The target is the ribosomal processing cysteine protease Prp from Clostridia.

Target sequence: MITAKIFRNSRGAVSGFEISGHAGYAEHGGDIVCAAVSAIAYTAAGYFSEKKCGEKPFEYSEREGFMKLSAPQIGTEASEDRAAADAVLEAAVIGLKQIALSYGTEYIKVID

Starting minibinder: GRERRRLQKHILRKMISAARDLLAAAPGAPEEYRDEADASIRAFEARVRRPIDSDEFRALLAEIAALVFRLLAVLDELRRRQ

Modelled complex:
């Protein structure tokens, strides 16, 4: 089972996520779920890798069975950069939840 | 910096690997589609081996993501039929 933990700031906007575990390899669906979750997570990481906002605009770490992306507030006011970052993170969360709906909690659980 | 480009290539390789895994999971998809997807994946691999600037990175990221999500849609359709 994969666990996706969603982190939100005090304003309710997504500030990052943490993905851990394996989808269980006993069935064909496990490989699909792992690939789908990886693609969603890496697309978001790719977006933030192009952002050069401050010295540490986002935090990325990865190890076997674990990936974490933290994209704290890129701007402090209502700016286009902040809105775009929020949208990217919300899109990733939506994608993770859609995978969980399609395959069920035996493969992936989203804790929001 | 050098660290950022290393991370970016790692990201692209992981997404290409996801596309390959999904394609391998779709033996029921039409042969022409599978051949086209495989050719796209090989082309992505070749492009990642070259030096990548920001324009090429964004292009690759978007193109590989599009293929992955198309593969997911195909797999979802095949699963519902079985």
């Amino acid at each position: 089972m994969i666990t996706a933990k969603i982190f939100r700031n005090s304003r309710g906007a997504v500030s990052g996520f943490e993905i851990s575990g394996h989808a269980g390899y006993a069935e064909h669906g496990g490989d699909i779920v792992c690939a789908a979750v990886s693609a969603i997570a890496y697309t978001a990481a790719g977006y933030f890798s192009e952002k050069k906002c401050g010295e540490k605009p986002f935090e990325y770490s990865e190890r076997e069975g674990f990936m974490k992306l933290s994209a704290p507030q890129i701007g402090t006011e209502a700016s286009e950069d902040r809105a775009a970052a929020d949208a990217v993170l919300e899109a990733a969360v939506i994608g993770l939840k859609q995978i969980a709906l399609s395959y069920g909690t035996e493969y992936i659980k989203v804790i929001d | 910096g050098r660290e950022r480009r290393r991370l970016q290539k790692h990201i692209l390789r992981k997404m290409i690997s996801a596309a390959r895994d999904l394609l391998a999971a779709a033996p029921g998809a039409p042969e022409e589609y599978r051949d086209e997807a495989d050719a796209s994946i090989r082309a992505f691999e070749a492009r990642v081996r070259r030096p990548i600037d920001s324009d090429e990175f964004r292009a690759l990221l978007a193109e590989i993501a599009a293929l992955v999500f198309r593969l997911l849609a195909v797999l979802d359709e095949l699963r519902r039929r079985q």

All structures and binding outcomes here are computed predictions, not measurements.

## Design 1: Q8->H and K14->F

On the binder's first helix, Q8 hydrogen-bonds to target S49 and E50, while K14 lies against target Y42. The predicted effect of replacing both is sharply reduced engagement. No reliable pose emerges, so there are no new contacts to inspect. Rigid rings may be poor substitutes for these flexible polar chains, and the starting design remains the baseline.

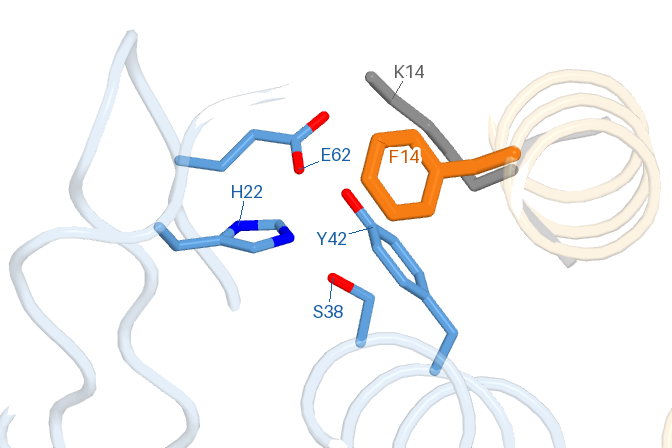
K14->F near target H22, S38, Y42 and E62, with the old side chain gray, the new one orange and target residues blue. These views use one predicted model apiece and draw its polar contacts as dashes; the text goes by what most predictions agree on, which may be fewer bonds.

## Design 2: P27->R and R79->K

Binder P27 sits in a loop without lasting target contact. R79, on the third helix, hydrogen-bonds to the backbone of target S102 and leans on Y103. This pair is predicted to make a better binder, and both edits enter the baseline. R27 makes no lasting contact either, while K79 keeps the backbone bond but leaves Y103. These contacts don't explain the gain.

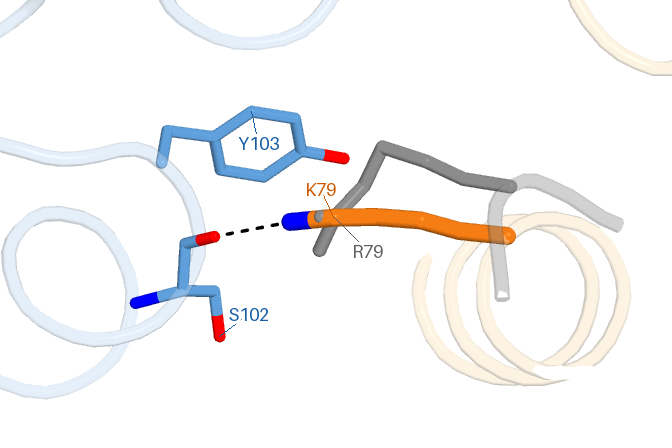
R79->K beside target S102 and Y103.

## Design 3: R5->E and L75->F

Binder R5 forms a salt bridge from the first helix to target E50, and L75, on the third, covers target I32. The edits seem to diminish predicted affinity and are dropped. E5 has no stable partner, while F75 reaches target Y25 as well as I32. Elsewhere, binder K14 gains a salt bridge to target E62, and K79 loses its bond to target S102. That loss, or an acid placed near E50, may outweigh the added contacts.

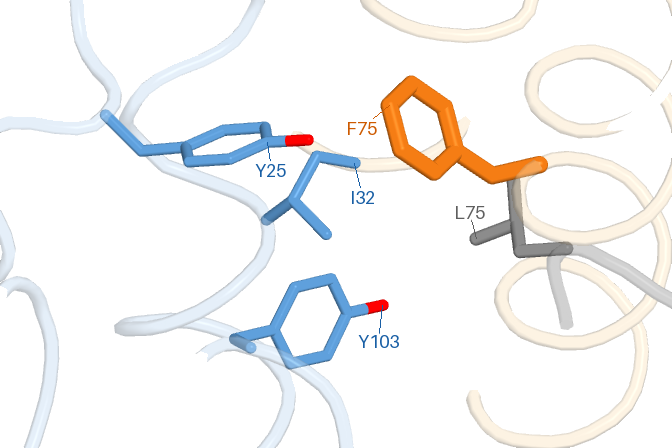
L75->F among target Y25, I32 and Y103.

## Design 4: L7->M and I11->A

In the binder's first helix, L7 rests on target Y60, and I11 fits against target Y42, A45 and G46. Modelled engagement falls far below the baseline, with no dependable placement of the binder. Alanine is probably too short to fill the space over the small A45 and G46, though M7 may also contribute.

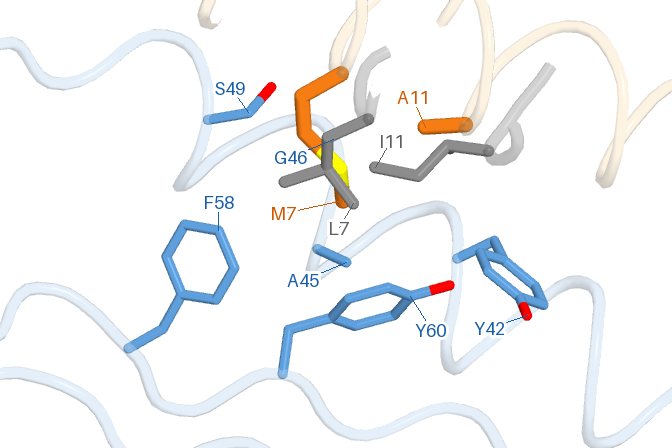
I11->A and L7->M with target Y42, A45, G46, S49, F58 and Y60.

## Design 5: M15->W and L22->W

Further along that helix, M15 touches target Y42 and T43, and L22 meets target I32 and A35. The prediction is a much worse binder, without a convincing pose. Both positions face the target's helix closely, so I suspect there is too little room for tryptophan at one or both.

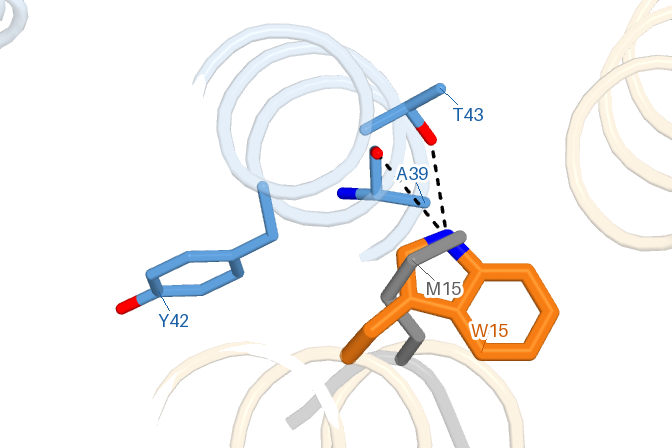
M15->W against target A39, Y42 and T43.

## Design 6: L7->G and L22->Y

These edits replace the binder leucines that cover target Y60 and the I32/A35 patch, respectively. Computed affinity appears to drop steeply, and the complex has no well-defined arrangement. Glycine removes a packing side chain and tends to loosen a helix, while tyrosine may fit the leucine's site poorly. Either could be responsible.

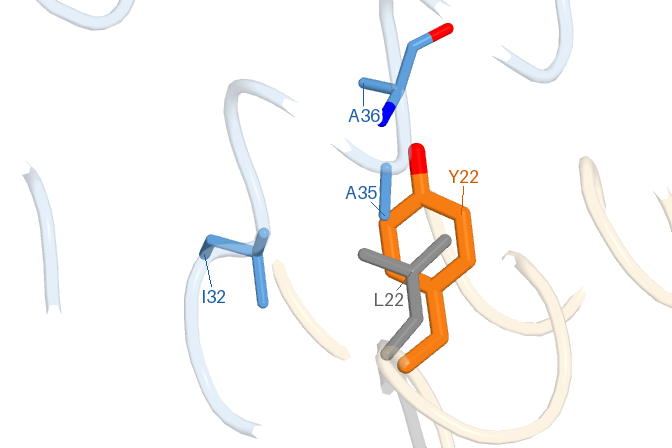
L22->Y beside target I32, A35 and A36.

## Design 7: M15->Y and D76->H

Binder M15 lies on target Y42 and T43, whereas D76, on the third helix, only grazes target S102. Predicted engagement is greatly reduced, and no trustworthy pose results. A stiff aromatic ring may not follow the surface as methionine does, but the histidine's share cannot be separated out.

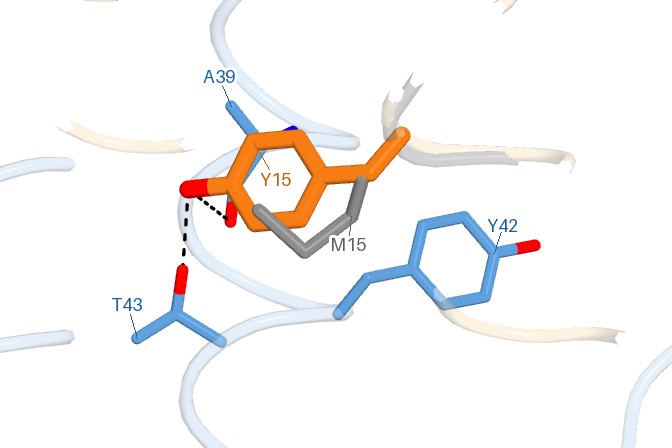
M15->Y with target A39, Y42 and T43.

## Design 8: L7->N and A18->L

Binder L7 contacts target Y60, and A18, on the same helix, faces target A35. This design is expected to bind far worse. N7 lets go of Y60. L18 reaches target A35, S38 and A39, but binder L22 and A25 lose target I32, and binder V68 loses A39. The larger residue may prop the helices apart, gaining contacts at its neighbours' expense.

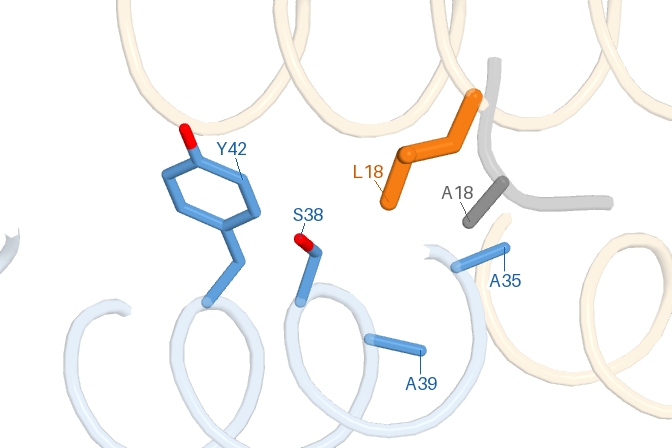
A18->L facing target A35, S38, A39 and Y42.

## Design 9: H10->K and I11->H

Binder H10 hydrogen-bonds to E62 on a target strand, and its neighbour I11 sits over target Y42, A45 and G46. The edits seem to weaken predicted affinity severely, leaving the pose uncertain. Lysine could in principle pair with E62, so my suspicion falls on the polar histidine in a hydrophobic site.

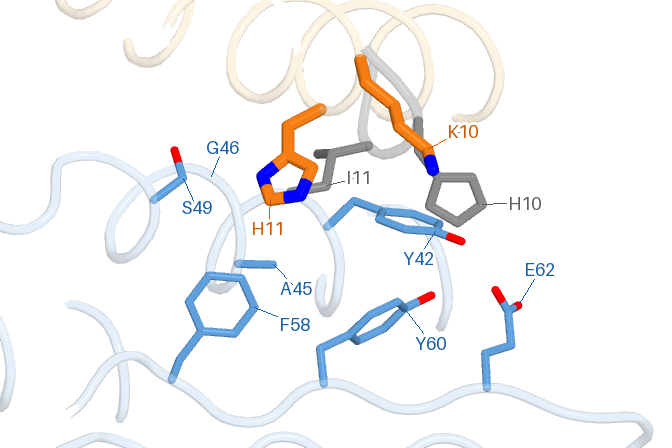
I11->H and H10->K with target Y42, A45, G46, S49, F58, Y60 and E62.

## Design 10: Q8->N and A25->G

Binder Q8 bonds to target S49 and E50, and A25, late in the first helix, touches target I32. Modelled engagement improves, and both edits join R27 and K79 in the baseline.

N8 keeps the same hydrogen-bond partners, while G25 only brushes I32. Binder K79 now rests on target Y103, though R5 loses its salt bridge to target E50 and F69 leaves target I40. The shorter amide may make its bonds with less loss of freedom, or glycine may allow a closer seating. Neither edit is tested alone.

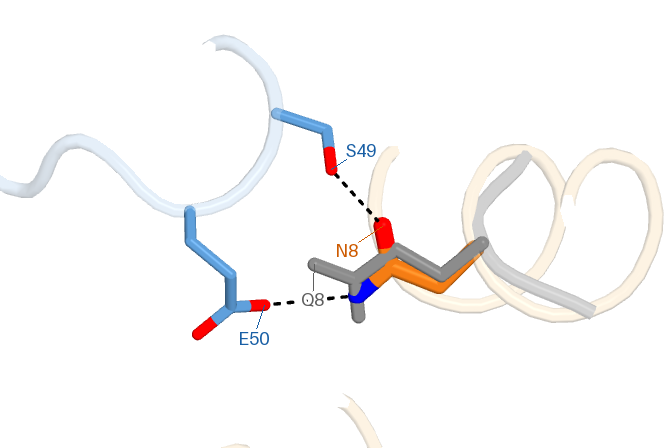
Q8->N beside target S49 and E50.

## Design 11: L22->R and L61->F

Binder L22 covers target I32 and A35, and L61, on the third helix, lies over target G46. The result is a far poorer predicted binder than the new baseline, with no credible pose of its own. Arginine brings charge to a nonpolar patch, and phenylalanine may crowd the close approach that G46 allows.

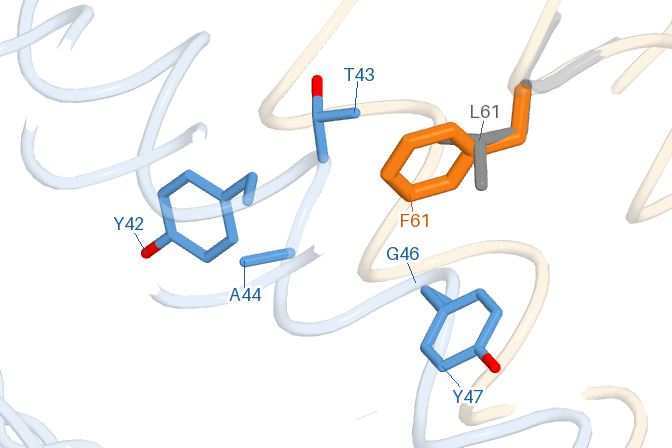
L61->F laid onto the earlier design's pose, with target Y42, T43, A44, G46 and Y47.

## Design 12: R4->W and L22->Y

Binder R4, early in the first helix, skims target S49 and E50, while L22 sits on target I32 and A35. Computed affinity seems to suffer heavily, and the binder cannot be placed reliably. Y22 also appears in design 6 with a different companion edit, which points toward the tyrosine without clearing W4.

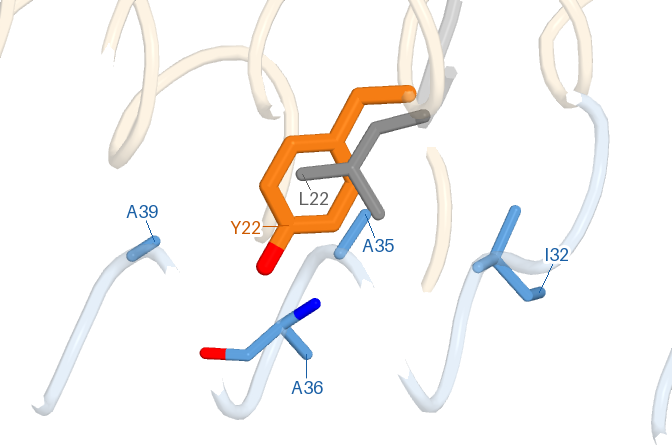
L22->Y near target I32, A35, A36 and A39.

## Design 13: M15->I and F57->L

In this baseline, binder M15 spans target A39, Y42 and T43, and F57, on the third helix, covers target G46 and E50. Predicted engagement is much reduced. I15 no longer reaches A39, L57 leaves G46, and binder N8 and S54 lose their hydrogen bonds to E50. Hydrophobic character alone is apparently insufficient, and side-chain shape may help align the nearby polar groups.

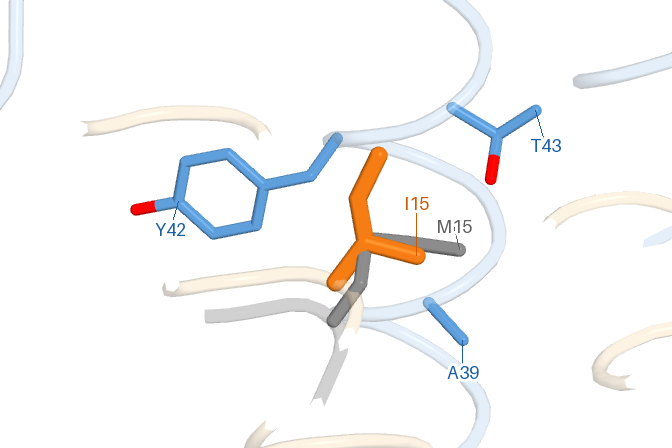
M15->I against target A39, Y42 and T43.

## Design 14: L22->S and R58->P

Binder L22 contacts target I32 and A35, and R58 makes a salt bridge from the third helix to target E50. The modelled binder is far worse. S22 hardly reaches its patch, P58 touches E50 without pairing with its charge, and binder S54 loses its bond to E50. Both losses plausibly matter, and proline may also distort the helix.

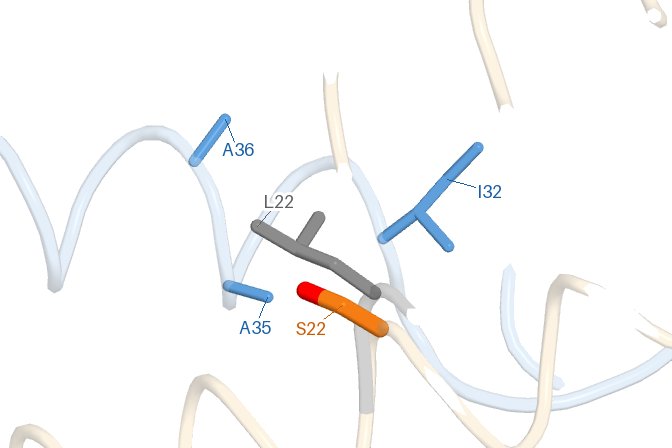
L22->S beside target I32, A35 and A36.

## Design 15: K14->T and F57->Y

Binder K14 lies along target Y42, and F57 against target G46 and E50. The edits seem to lower predicted affinity. T14 still touches Y42, and Y57 keeps E50 while hydrogen-bonding to the backbone of G46, but binder M15 loses target A39. The new bond may not repay the cost of burying a hydroxyl, or threonine may cover Y42 less well.

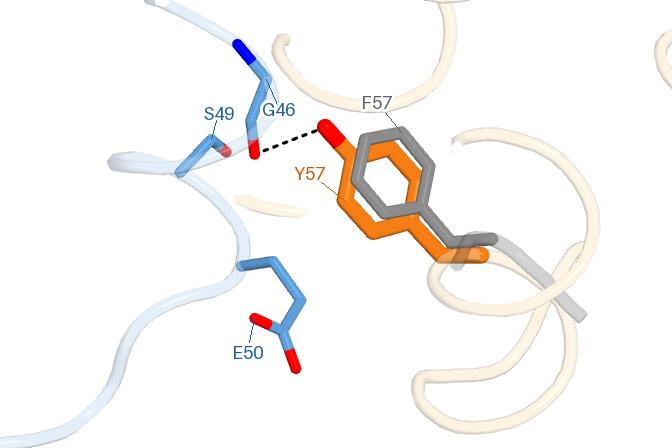
F57->Y with target G46, S49 and E50.

## Design 16: R4->L and K79->I

Binder R4 lightly touches target S49 and E50, while K79 bonds to the backbone of target S102 and rests on Y103. Computed engagement drops sharply. L4 just grazes S49, and I79 keeps Y103, but its side chain cannot donate a hydrogen bond. Binder N8 and S54 also lose their bonds to E50, so weaker polar anchoring at both ends is a likely cause.

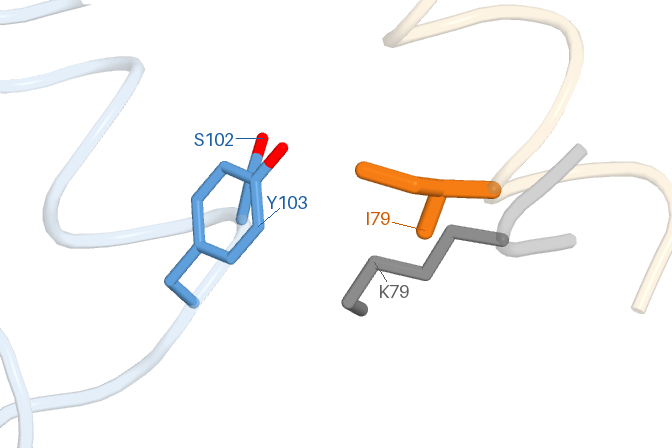
K79->I next to target S102 and Y103.

## Design 17: V74->A and K79->Q

On the binder's third helix, V74 has no persistent target contact, and K79 engages target S102 and Y103. The pair is predicted to give a weaker binder. A74 stays out of the interface, and Q79 retains Y103 but loses the bond to S102. A neutral amide may serve that backbone less well than lysine's charged tip, although A74 could affect the binder's own packing.

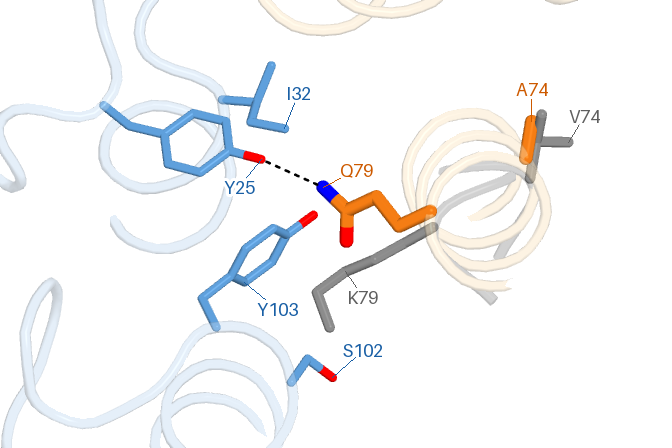
K79->Q and V74->A with target Y25, I32, S102 and Y103.

## Design 18: K14->T and D21->N

Binder K14 contacts target Y42, and D21, on the same helix, sits at the fringe of target I32 and A35. Modelled affinity appears much diminished. Yet T14 keeps Y42, and N21 remains peripheral, now also brushing target G30. The contacts don't account for so large a drop, though T14 is shared with design 15.

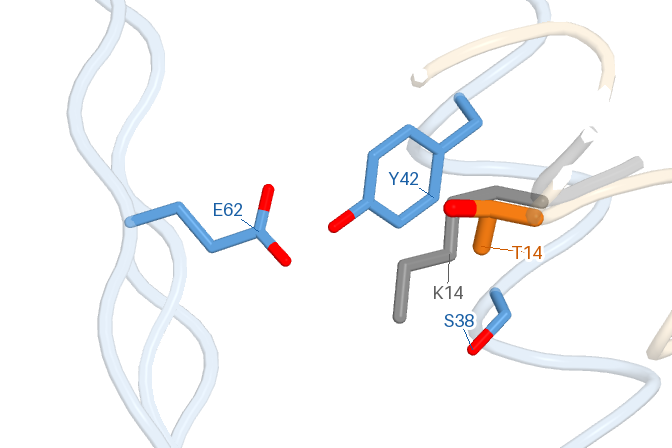
K14->T near target S38, Y42 and E62.

## The resulting binder

Design 10 is the best overall, carrying Q8->N, A25->G, P27->R and R79->K. It is predicted to bind far better than the start, with a confidently modelled interface.

Final sequence: GRERRRLNKHILRKMISAARDLLAGARGAPEEYRDEADASIRAFEARVRRPIDSDEFRALLAEIAALVFRLLAVLDELKRRQ

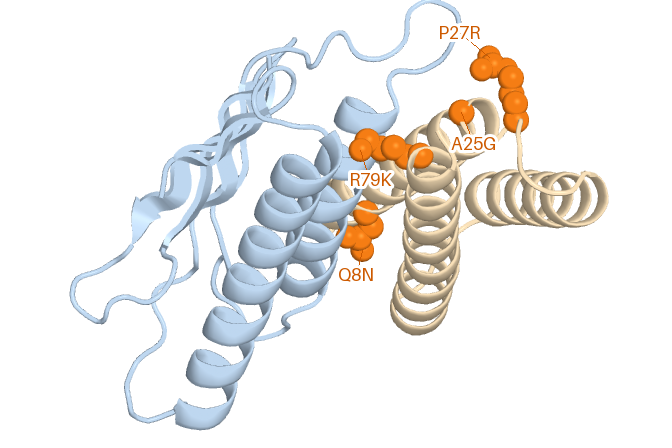
The final complex, with the target pale blue, the binder pale orange and side chains that differ from the start as orange spheres.

## What this target wants

The predictions favor a closely fitted hydrophobic face along the target's helix from I32 to G46. The binder's first helix supplies I11, M15, a small A18 and L22, and its third supplies F57, L61, V68, L72 and L75. Alongside, binder L7 covers target Y60, and the long chain of K14 covers target Y42.

They also favor polar anchors at both ends. At one, target E50 takes hydrogen bonds from binder N8 and S54 and a salt bridge from R58, while binder H10 bonds to target E62. At the other, binder D76 bonds to target S102, and a basic residue at binder position 79 reaches that serine's backbone.

Because edits come in pairs, individual preferences remain inferences. Still, the predictions argue against aromatic rings at binder positions 15 and 22, extra bulk at 18 and 61, small or polar replacements at 7, 11 and 22, and threonine at 14. They also disfavor giving up the hydrogen bonds to target E50 or S102, even when new contacts appear elsewhere.